# Mutational analysis of a nanobody designed against a DinB family protein

The target was a DinB family protein.

Target sequence: MAAYNAWQNGSLMSAADTLTEAARQEDRAAFFGSIQRTFSHLLWADTLWMSRFDRWDKPAGGIAESVQFVEDWDQLCALRADADAMIRNWAKKLDEGAVEGRLAWHSGALGRDVEKPLAVCITHFFNHQTHHRGQIHAMLTAAGARPGDTDLFAMPEAP

Starting nanobody sequence: EVQLVESGGGLVQPGGSLTLSCAASGFTLVFFAMAWYRQAPGKKRELVAAIRSSGDTEYMDSVKGRFTISRDNAKNSVYLQMNSLRAEDTAVYYCARYGKDSDDIDSWGQGTLVTVSS

This is the structural model for those sequences.
Amino acid sequence: MAAYNAWQNGSLMSAADTLTEAARQEDRAAFFGSIQRTFSHLLWADTLWMSRFDRWDKPAGGIAESVQFVEDWDQLCALRADADAMIRNWAKKLDEGAVEGRLAWHSGALGRDVEKPLAVCITHFFNHQTHHRGQIHAMLTAAGARPGDTDLFAMPEAP
Amino acid sequence: EVQLVESGGGLVQPGGSLTLSCAASGFTLVFFAMAWYRQAPGKKRELVAAIRSSGDTEYMDSVKGRFTISRDNAKNSVYLQMNSLRAEDTAVYYCARYGKDSDDIDSWGQGTLVTVSS
């Protein structure tokens, strides 16, 4: 899933990069408003989960501030690429023993400590990414950009 | 492989200034909390300054107003600007990366010696 994730993020970022800054920031009535705010939220959420999985530092702010996590587009693109590379390296180091454990954290949303199977948390991590990429894809096509293929089995081994 | 390489240590007179650098490799520094620690002969390592992924900083009381921690994400490096140096600042300075929770160090550099003497 990490390789697919990096491929899709690259595809959507490339499509978004063909738009003007104003077009990326335009409120399109999506859940987080704009293309750029949704990308910002997605990176914030990935950083939060990686703080639980692999010792990344927790991001500043909660979900309400996540849309402003990175406001500069060029910086957001660079950080997304770096995050995807690190997430891919993390996923390569996982073995079956690593996904059989449990993960504990304090849920601000629930106001209590929670503990869940690690495999389920990892599944949610990737599902959350796909969910928001679906929102971004819809906004990109509405704006006239052309994202690439989304079928997992269309993922190239080389260009 | 995570590596932290400090540089910039040396001999300096009291009241002088020095800049320490820590070049990180094997990870993207901006996603982690980073710190400078120091260890004087016969003493325990102590936190000097820390910088969070958010950019928020913390300093030990004795260095506030004299030391500044900063980072350069393009160079994947963290810095410690040390001004108004005193003899008690003499120590080996270590770059460190925090792991889970702010009190857990998962990687250390080799250290760079700072000597403050006339």

All structures and changes in binding were computed predictions, and none was tested experimentally.

## 1. R52S+K100R

Binder R52 in CDR2 (numbered sequentially along the chain) formed a salt bridge with target D57, while binder K100 in CDR3 only grazed target R55. With R52S+K100R, predicted binding suffered severely, and the starting design remained the running best. The candidate could not be placed reliably on the target. Losing the salt bridge was a plausible cause, although the two mutations were not tested separately.

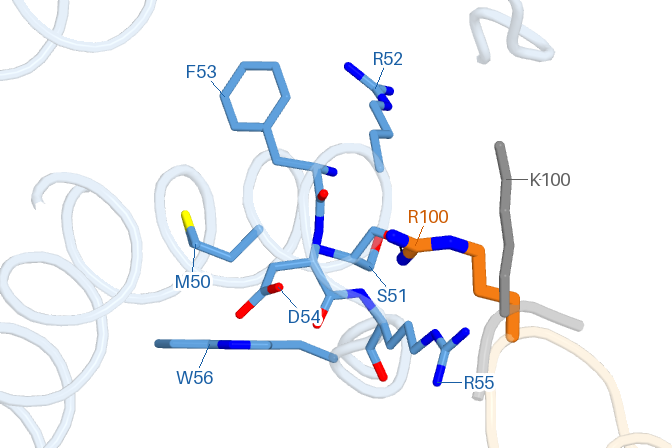
Binder K100R near target D54, R55 and W56, with the old side chain in gray, the new one in orange and target residues in blue. Dashes in these pictures mark polar contacts in a single prediction; only those that persist from model to model count as bonds in the text.

## 2. G99H

Binder G99 in CDR3 made only marginal contact with target R55. The predicted effect of G99H on binding was favorable, and the candidate became the running best. The histidine lay against target R55, probably supplying a contact surface that glycine lacked. Elsewhere, binder V30 gained contact with target L79, and binder R52 settled against target D57.

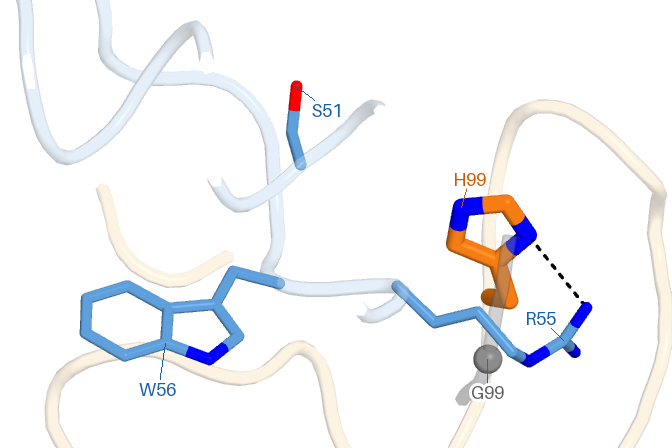
Binder G99H with target S51, R55 and W56.

## 3. S53K

Binder S53 in CDR2 rested against target D57 and hydrogen-bonded to it through both backbone and side chain. The S53K variant was predicted to bind the target worse and was set aside. Lysine kept the backbone bond and the contact with D57, but lost the side-chain bond without gaining another partner. That uncompensated loss may have been responsible, perhaps together with a positive charge placed near target K58.

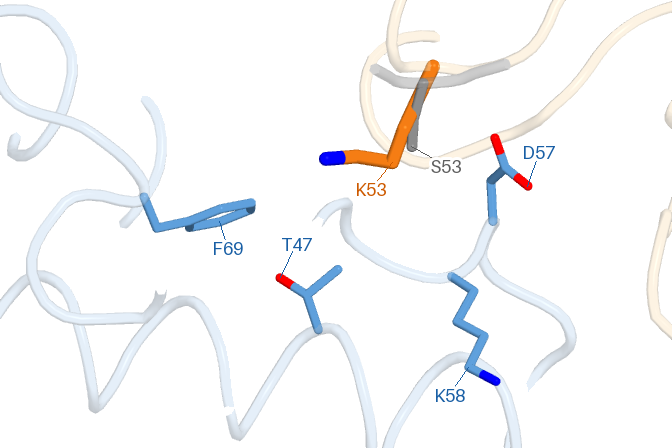
Binder S53K with target T47, D57, K58 and F69.

## 4. T28I+I105V

Binder T28 in CDR1 touched the helical target residues D82 and M86, whereas binder I105 in CDR3 had no persistent contact with the target. The binder with T28I+I105V was expected to bind more avidly than the running best, and both mutations were carried forward. I28 touched the same residues as threonine had, and V105 still made no lasting contact. The contacts therefore did not explain the gain or assign it to either mutation.

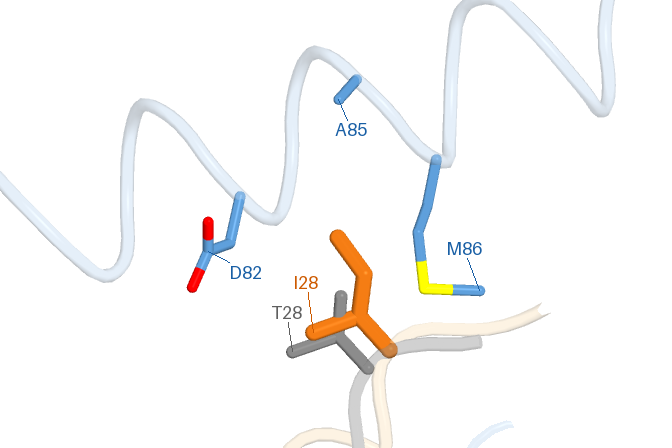
Binder T28I with target D82, A85 and M86.

## 5. F31K

Binder F31 in CDR1 sat among target W56, L79, D82, A83 and M86, and its backbone hydrogen-bonded to that of target D57. In predicted binding, the binder bearing F31K fell far below the running best, and it was discarded. No dependable bound arrangement emerged. Lysine probably suited this largely nonpolar pocket poorly, because burying a charge means stripping away the water that stabilizes it.

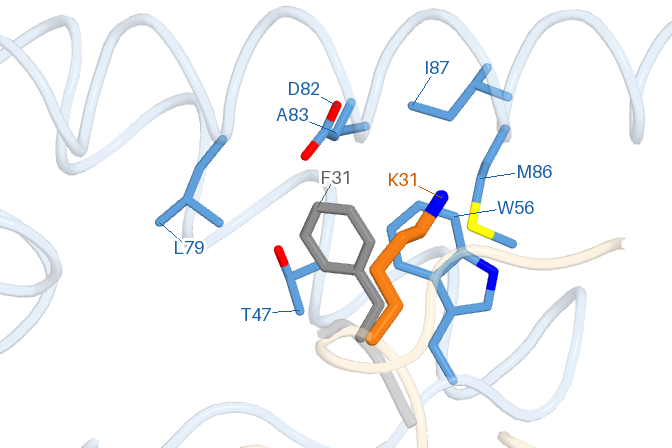
Binder F31K laid onto the earlier design's pose, with target W56, L79, D82, A83 and M86.

## 6. S54V+S102W

Binder S54 in CDR2 brushed target D57 and A60, and binder S102 in CDR3 lightly touched target R55. Following S54V+S102W, the binder was predicted to bind more weakly, and neither mutation was kept. V54 made fuller contact with target A60, while W102 still only grazed R55. The larger, more hydrophobic side chains may have been poorly accommodated at the edge of the interface, but the contacts showed no clear cause.

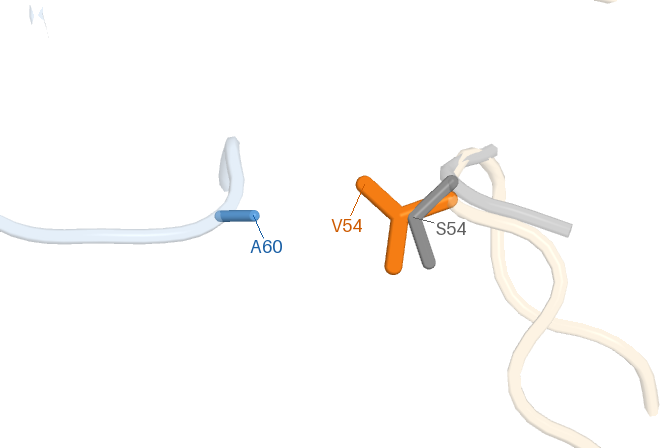
Binder S54V with target A60.

## 7. F32T+S102Y

Binder F32 in CDR1 lay against target R55, W56 and M86, while binder S102 just reached R55. With F32T+S102Y, computed binding suffered, and the running best was retained. T32 lost the contacts of the phenylalanine and merely skimmed target D57. Binder Y102 leaned on target R55 and binder H99 hydrogen-bonded to its backbone, but binder D106 lost a salt bridge to the same arginine. The losses probably outweighed the gains, although neither mutation was isolated.

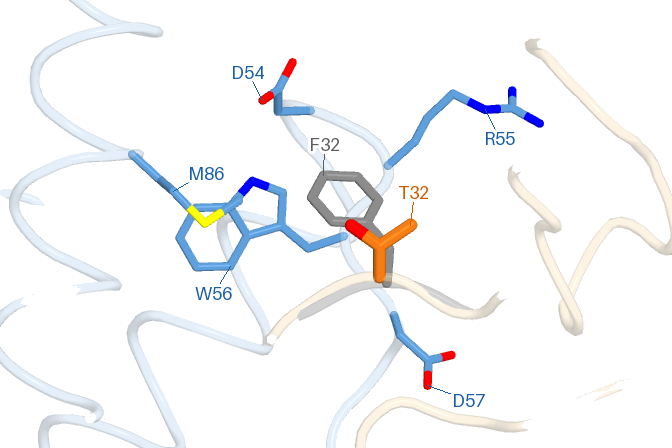
Binder F32T with target R55, W56, D57 and M86.

## 8. S102G

The serine at binder position 102 had only a glancing contact with target R55. S102G had no appreciable effect on predicted binding and was not adopted. Glycine made no persistent contact with the target, which suggested that the serine side chain contributed little in this design.

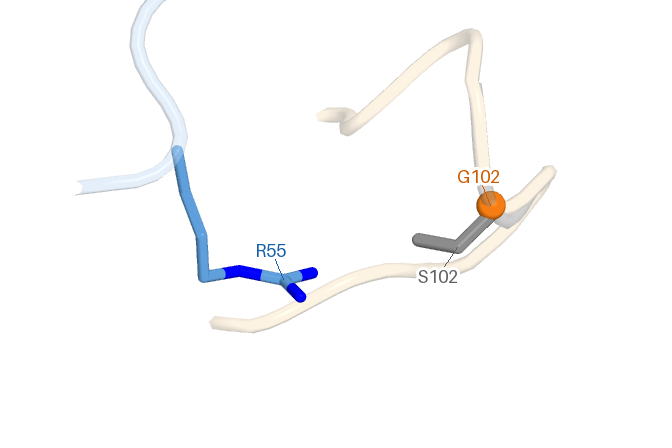
Binder S102G with target R55.

## 9. F31E

The ring of binder F31 occupied the pocket between target W56 and the helix carrying L79, D82, A83 and M86. The F31E variant was predicted to bind the target far worse and was dropped. Its position on the target could not be established with confidence. Repulsion from target D82 may have contributed, but the similar result with lysine pointed to a pocket that disfavored either charge.

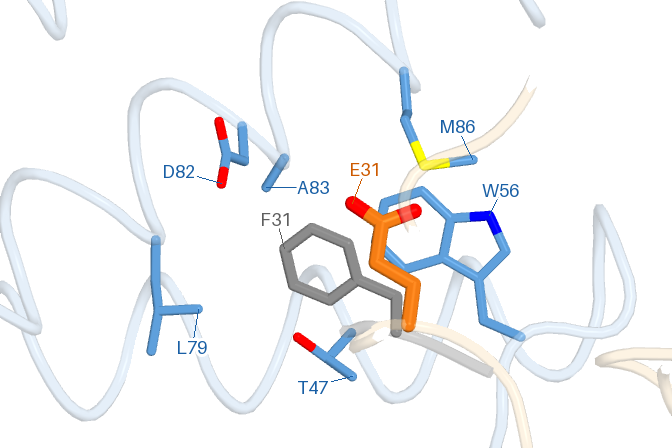
Binder F31E laid onto the earlier design's pose, with target W56, L79, D82, A83 and M86.

## 10. I28T

Binder I28 contacted target D82 and M86, and I28T restored the starting residue while leaving binder V105 in place. This binder was expected to bind about as avidly as the running best, which kept I28. Threonine reached the same target residues. Isoleucine alone thus seemed unlikely to explain the gain in candidate 4, and I105V may have contributed indirectly.

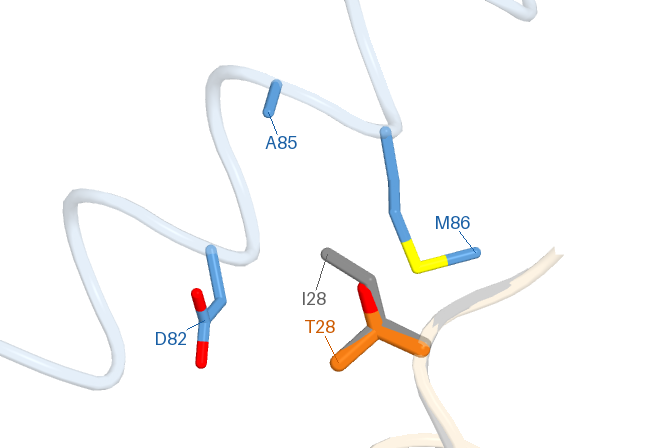
Binder I28T with target D82, A85 and M86.

## 11. I28P+F31D

Binder I28 and F31 both touched target D82 and M86, and F31 also engaged target W56, D57, L79 and A83. The binder bearing I28P+F31D was predicted to underperform the running best by a wide margin and was discarded. No reliable complex was obtained. A charge in the pocket was a likely cause, given the earlier results at position 31, although proline could also have distorted CDR1.

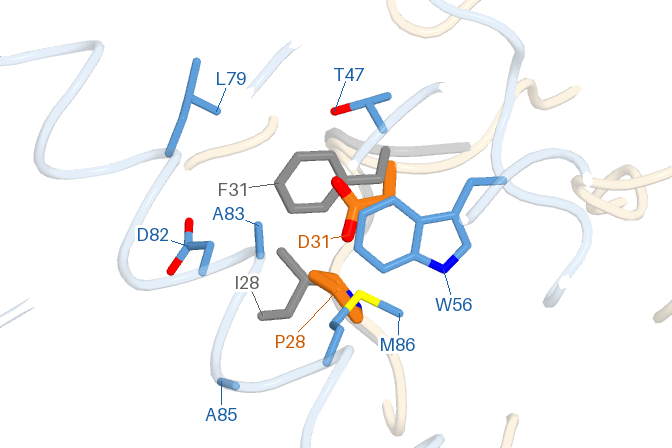
Binder I28P+F31D laid onto the earlier design's pose, with target W56, L79, D82, A83 and M86.

## 12. F32L

The aromatic side chain of binder F32 met target R55, W56 and M86. Following F32L, the binder was predicted to bind about as strongly as before, and F32 was retained. Leucine preserved the contacts with W56 and M86 but not R55. Binder V30 gained contact with target D82, binder R97 hydrogen-bonded to the backbone of target D54, and binder S102 hydrogen-bonded to target R55. A sizable nonpolar side chain appeared sufficient here, possibly helped by these adjustments.

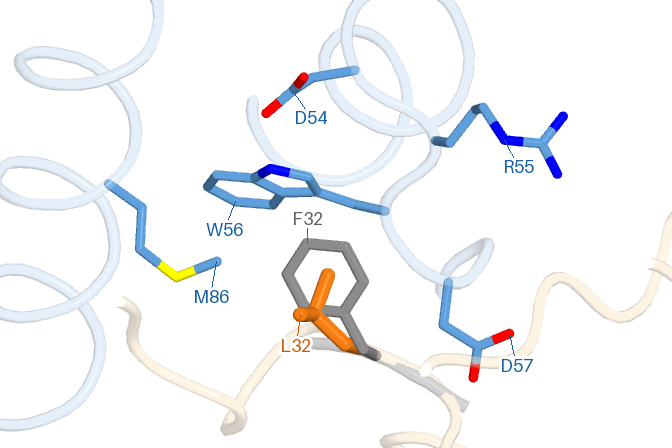
Binder F32L with target D54, R55, W56 and M86.

## 13. F31L

Binder F31 spanned the pocket from target W56 and M86 to L79, D82 and A83. With F31L, predicted binding suffered, and the mutation was not kept. Leucine retained W56, M86 and the backbone bond to target D57, but no longer reached L79, D82 or A83. Binder V30 also lost contact with target L79. Hydrophobicity alone seemed insufficient, probably because the smaller side chain left part of the pocket unfilled.

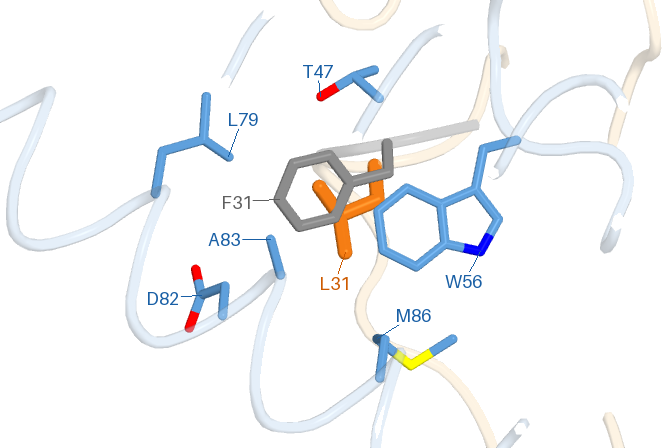
Binder F31L with target W56, L79, D82, A83 and M86.

## 14. F31Y

F31Y added a hydroxyl to the binder ring that lay among target W56, L79, D82, A83 and M86. The mutation had essentially no effect on computed binding, and the running best kept F31. Tyrosine held the backbone bond to target D57 and most of the pocket contacts, exchanged target M86 for T47, and hydrogen-bonded to the backbone of L79. The pocket apparently accepted either ring, with the new bond perhaps offsetting the cost of burying a hydroxyl.

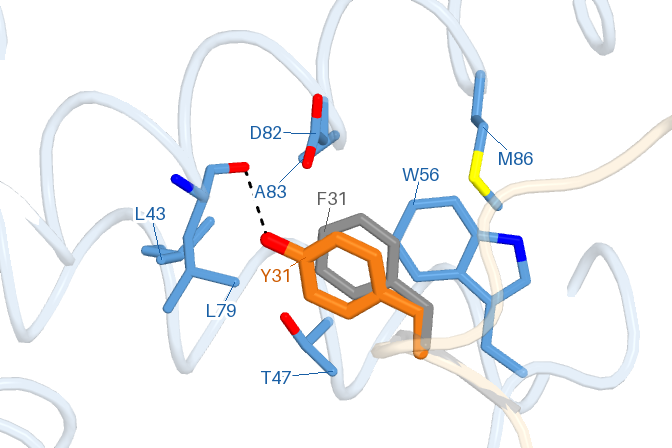
Binder F31Y with target T47, W56, L79, D82, A83 and M86.

## 15. F31I+F32M

Binder F31 and F32 shared target W56 and M86, with F31 extending to L79, D82 and A83 and F32 to R55. The F31I+F32M variant was predicted to bind the target much worse and was set aside. It adopted no well-defined position on the target. Branched isoleucine may have fitted the pocket poorly, and removing both rings may have compounded the problem, but the separate effects were unresolved.

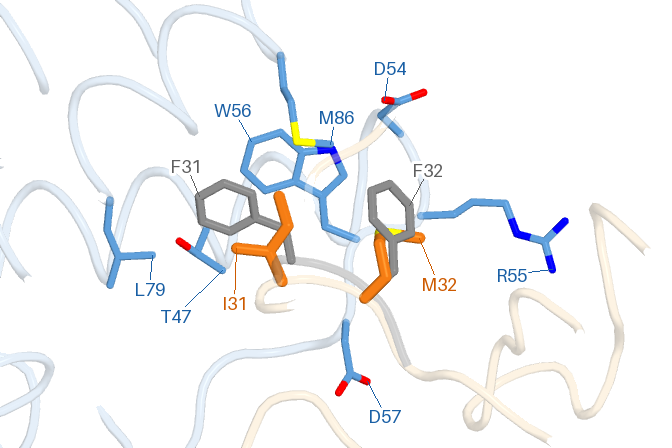
Binder F31I+F32M with target R55, W56, L79 and M86.

## 16. I28L

Binder I28 rested on the target helix at D82 and M86. The binder with I28L was expected to bind about as avidly as the running best, so I28 stayed. Leucine touched the same residues, while target R55 gained a hydrogen bond from binder S102 and closer contact with binder D106. Together with the threonine result, this suggested that position 28 tolerated several side-chain shapes.

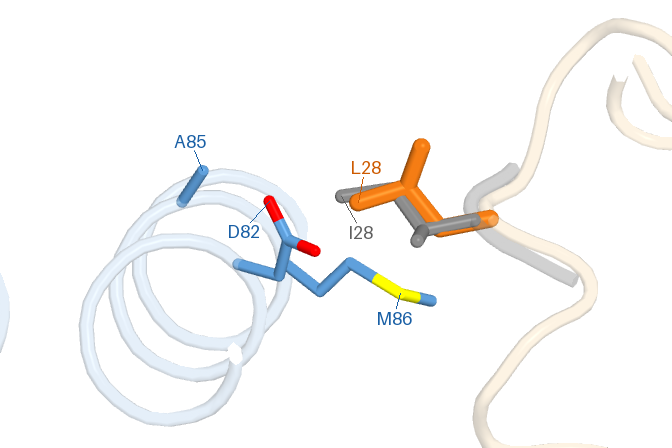
Binder I28L with target D82, A85 and M86.

## 17. S53Y

Binder S53 lay against target D57, with hydrogen bonds from both its backbone and its hydroxyl. The binder bearing S53Y outperformed the running best in predicted binding and replaced it. Tyrosine gave up the side-chain bond to D57 but kept the backbone bond, hydrogen-bonded to target T47, and nestled against target T47, D57, P59 and F69. Binder F31 also reached T47, and binder D101 met target K58 in a salt bridge. Unlike lysine, the ring probably more than repaid the lost bond by covering additional target surface.

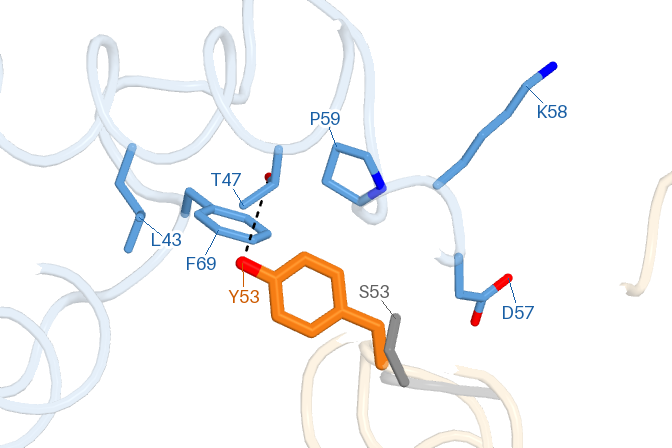
Binder S53Y with target T47, D57, K58, P59 and F69.

## Final design and target preferences

The best design overall was candidate 17, which carried T28I+S53Y+G99H+I105V. It was predicted to bind far better than the starting design, with moderate confidence in the modeled interface.

Final sequence: EVQLVESGGGLVQPGGSLTLSCAASGFILVFFAMAWYRQAPGKKRELVAAIRYSGDTEYMDSVKGRFTISRDNAKNSVYLQMNSLRAEDTAVYYCARYHKDSDDVDSWGQGTLVTVSS

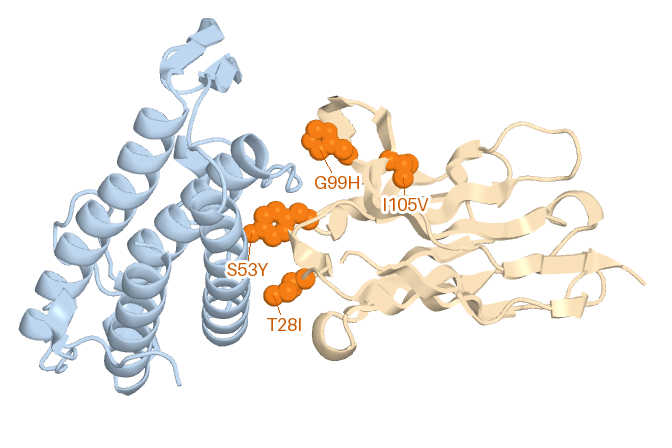
The whole final complex, with the target in pale blue, the binder in pale orange and the side chains that differ from the start as orange spheres.

The predictions favored an interface centered on an aromatic residue, phenylalanine or tyrosine, at binder position 31. Its ring filled the pocket between target W56 and the L79–M86 helical stretch, and its backbone bonded to target D57. Beside it, binder position 32 suited a large nonpolar residue such as phenylalanine or leucine, while position 28 accepted isoleucine, leucine or threonine. Tyrosine was preferred at binder position 53, where it reached target T47, P59 and F69, and histidine was preferred to glycine at position 99, against target R55.

Complementary charges surrounded this core in the final model. Binder R52 paired with target D57, binder D101 with target K58, and binder D104 and D106 with target R55, although none of these binder residues was mutated alone.

The predictions most strongly disfavored a charge at binder position 31, and also disfavored leucine there and lysine at position 53. Removing binder R52, shrinking position 32 to threonine and enlarging positions 54 and 102 warranted caution, but each was tried only alongside another mutation.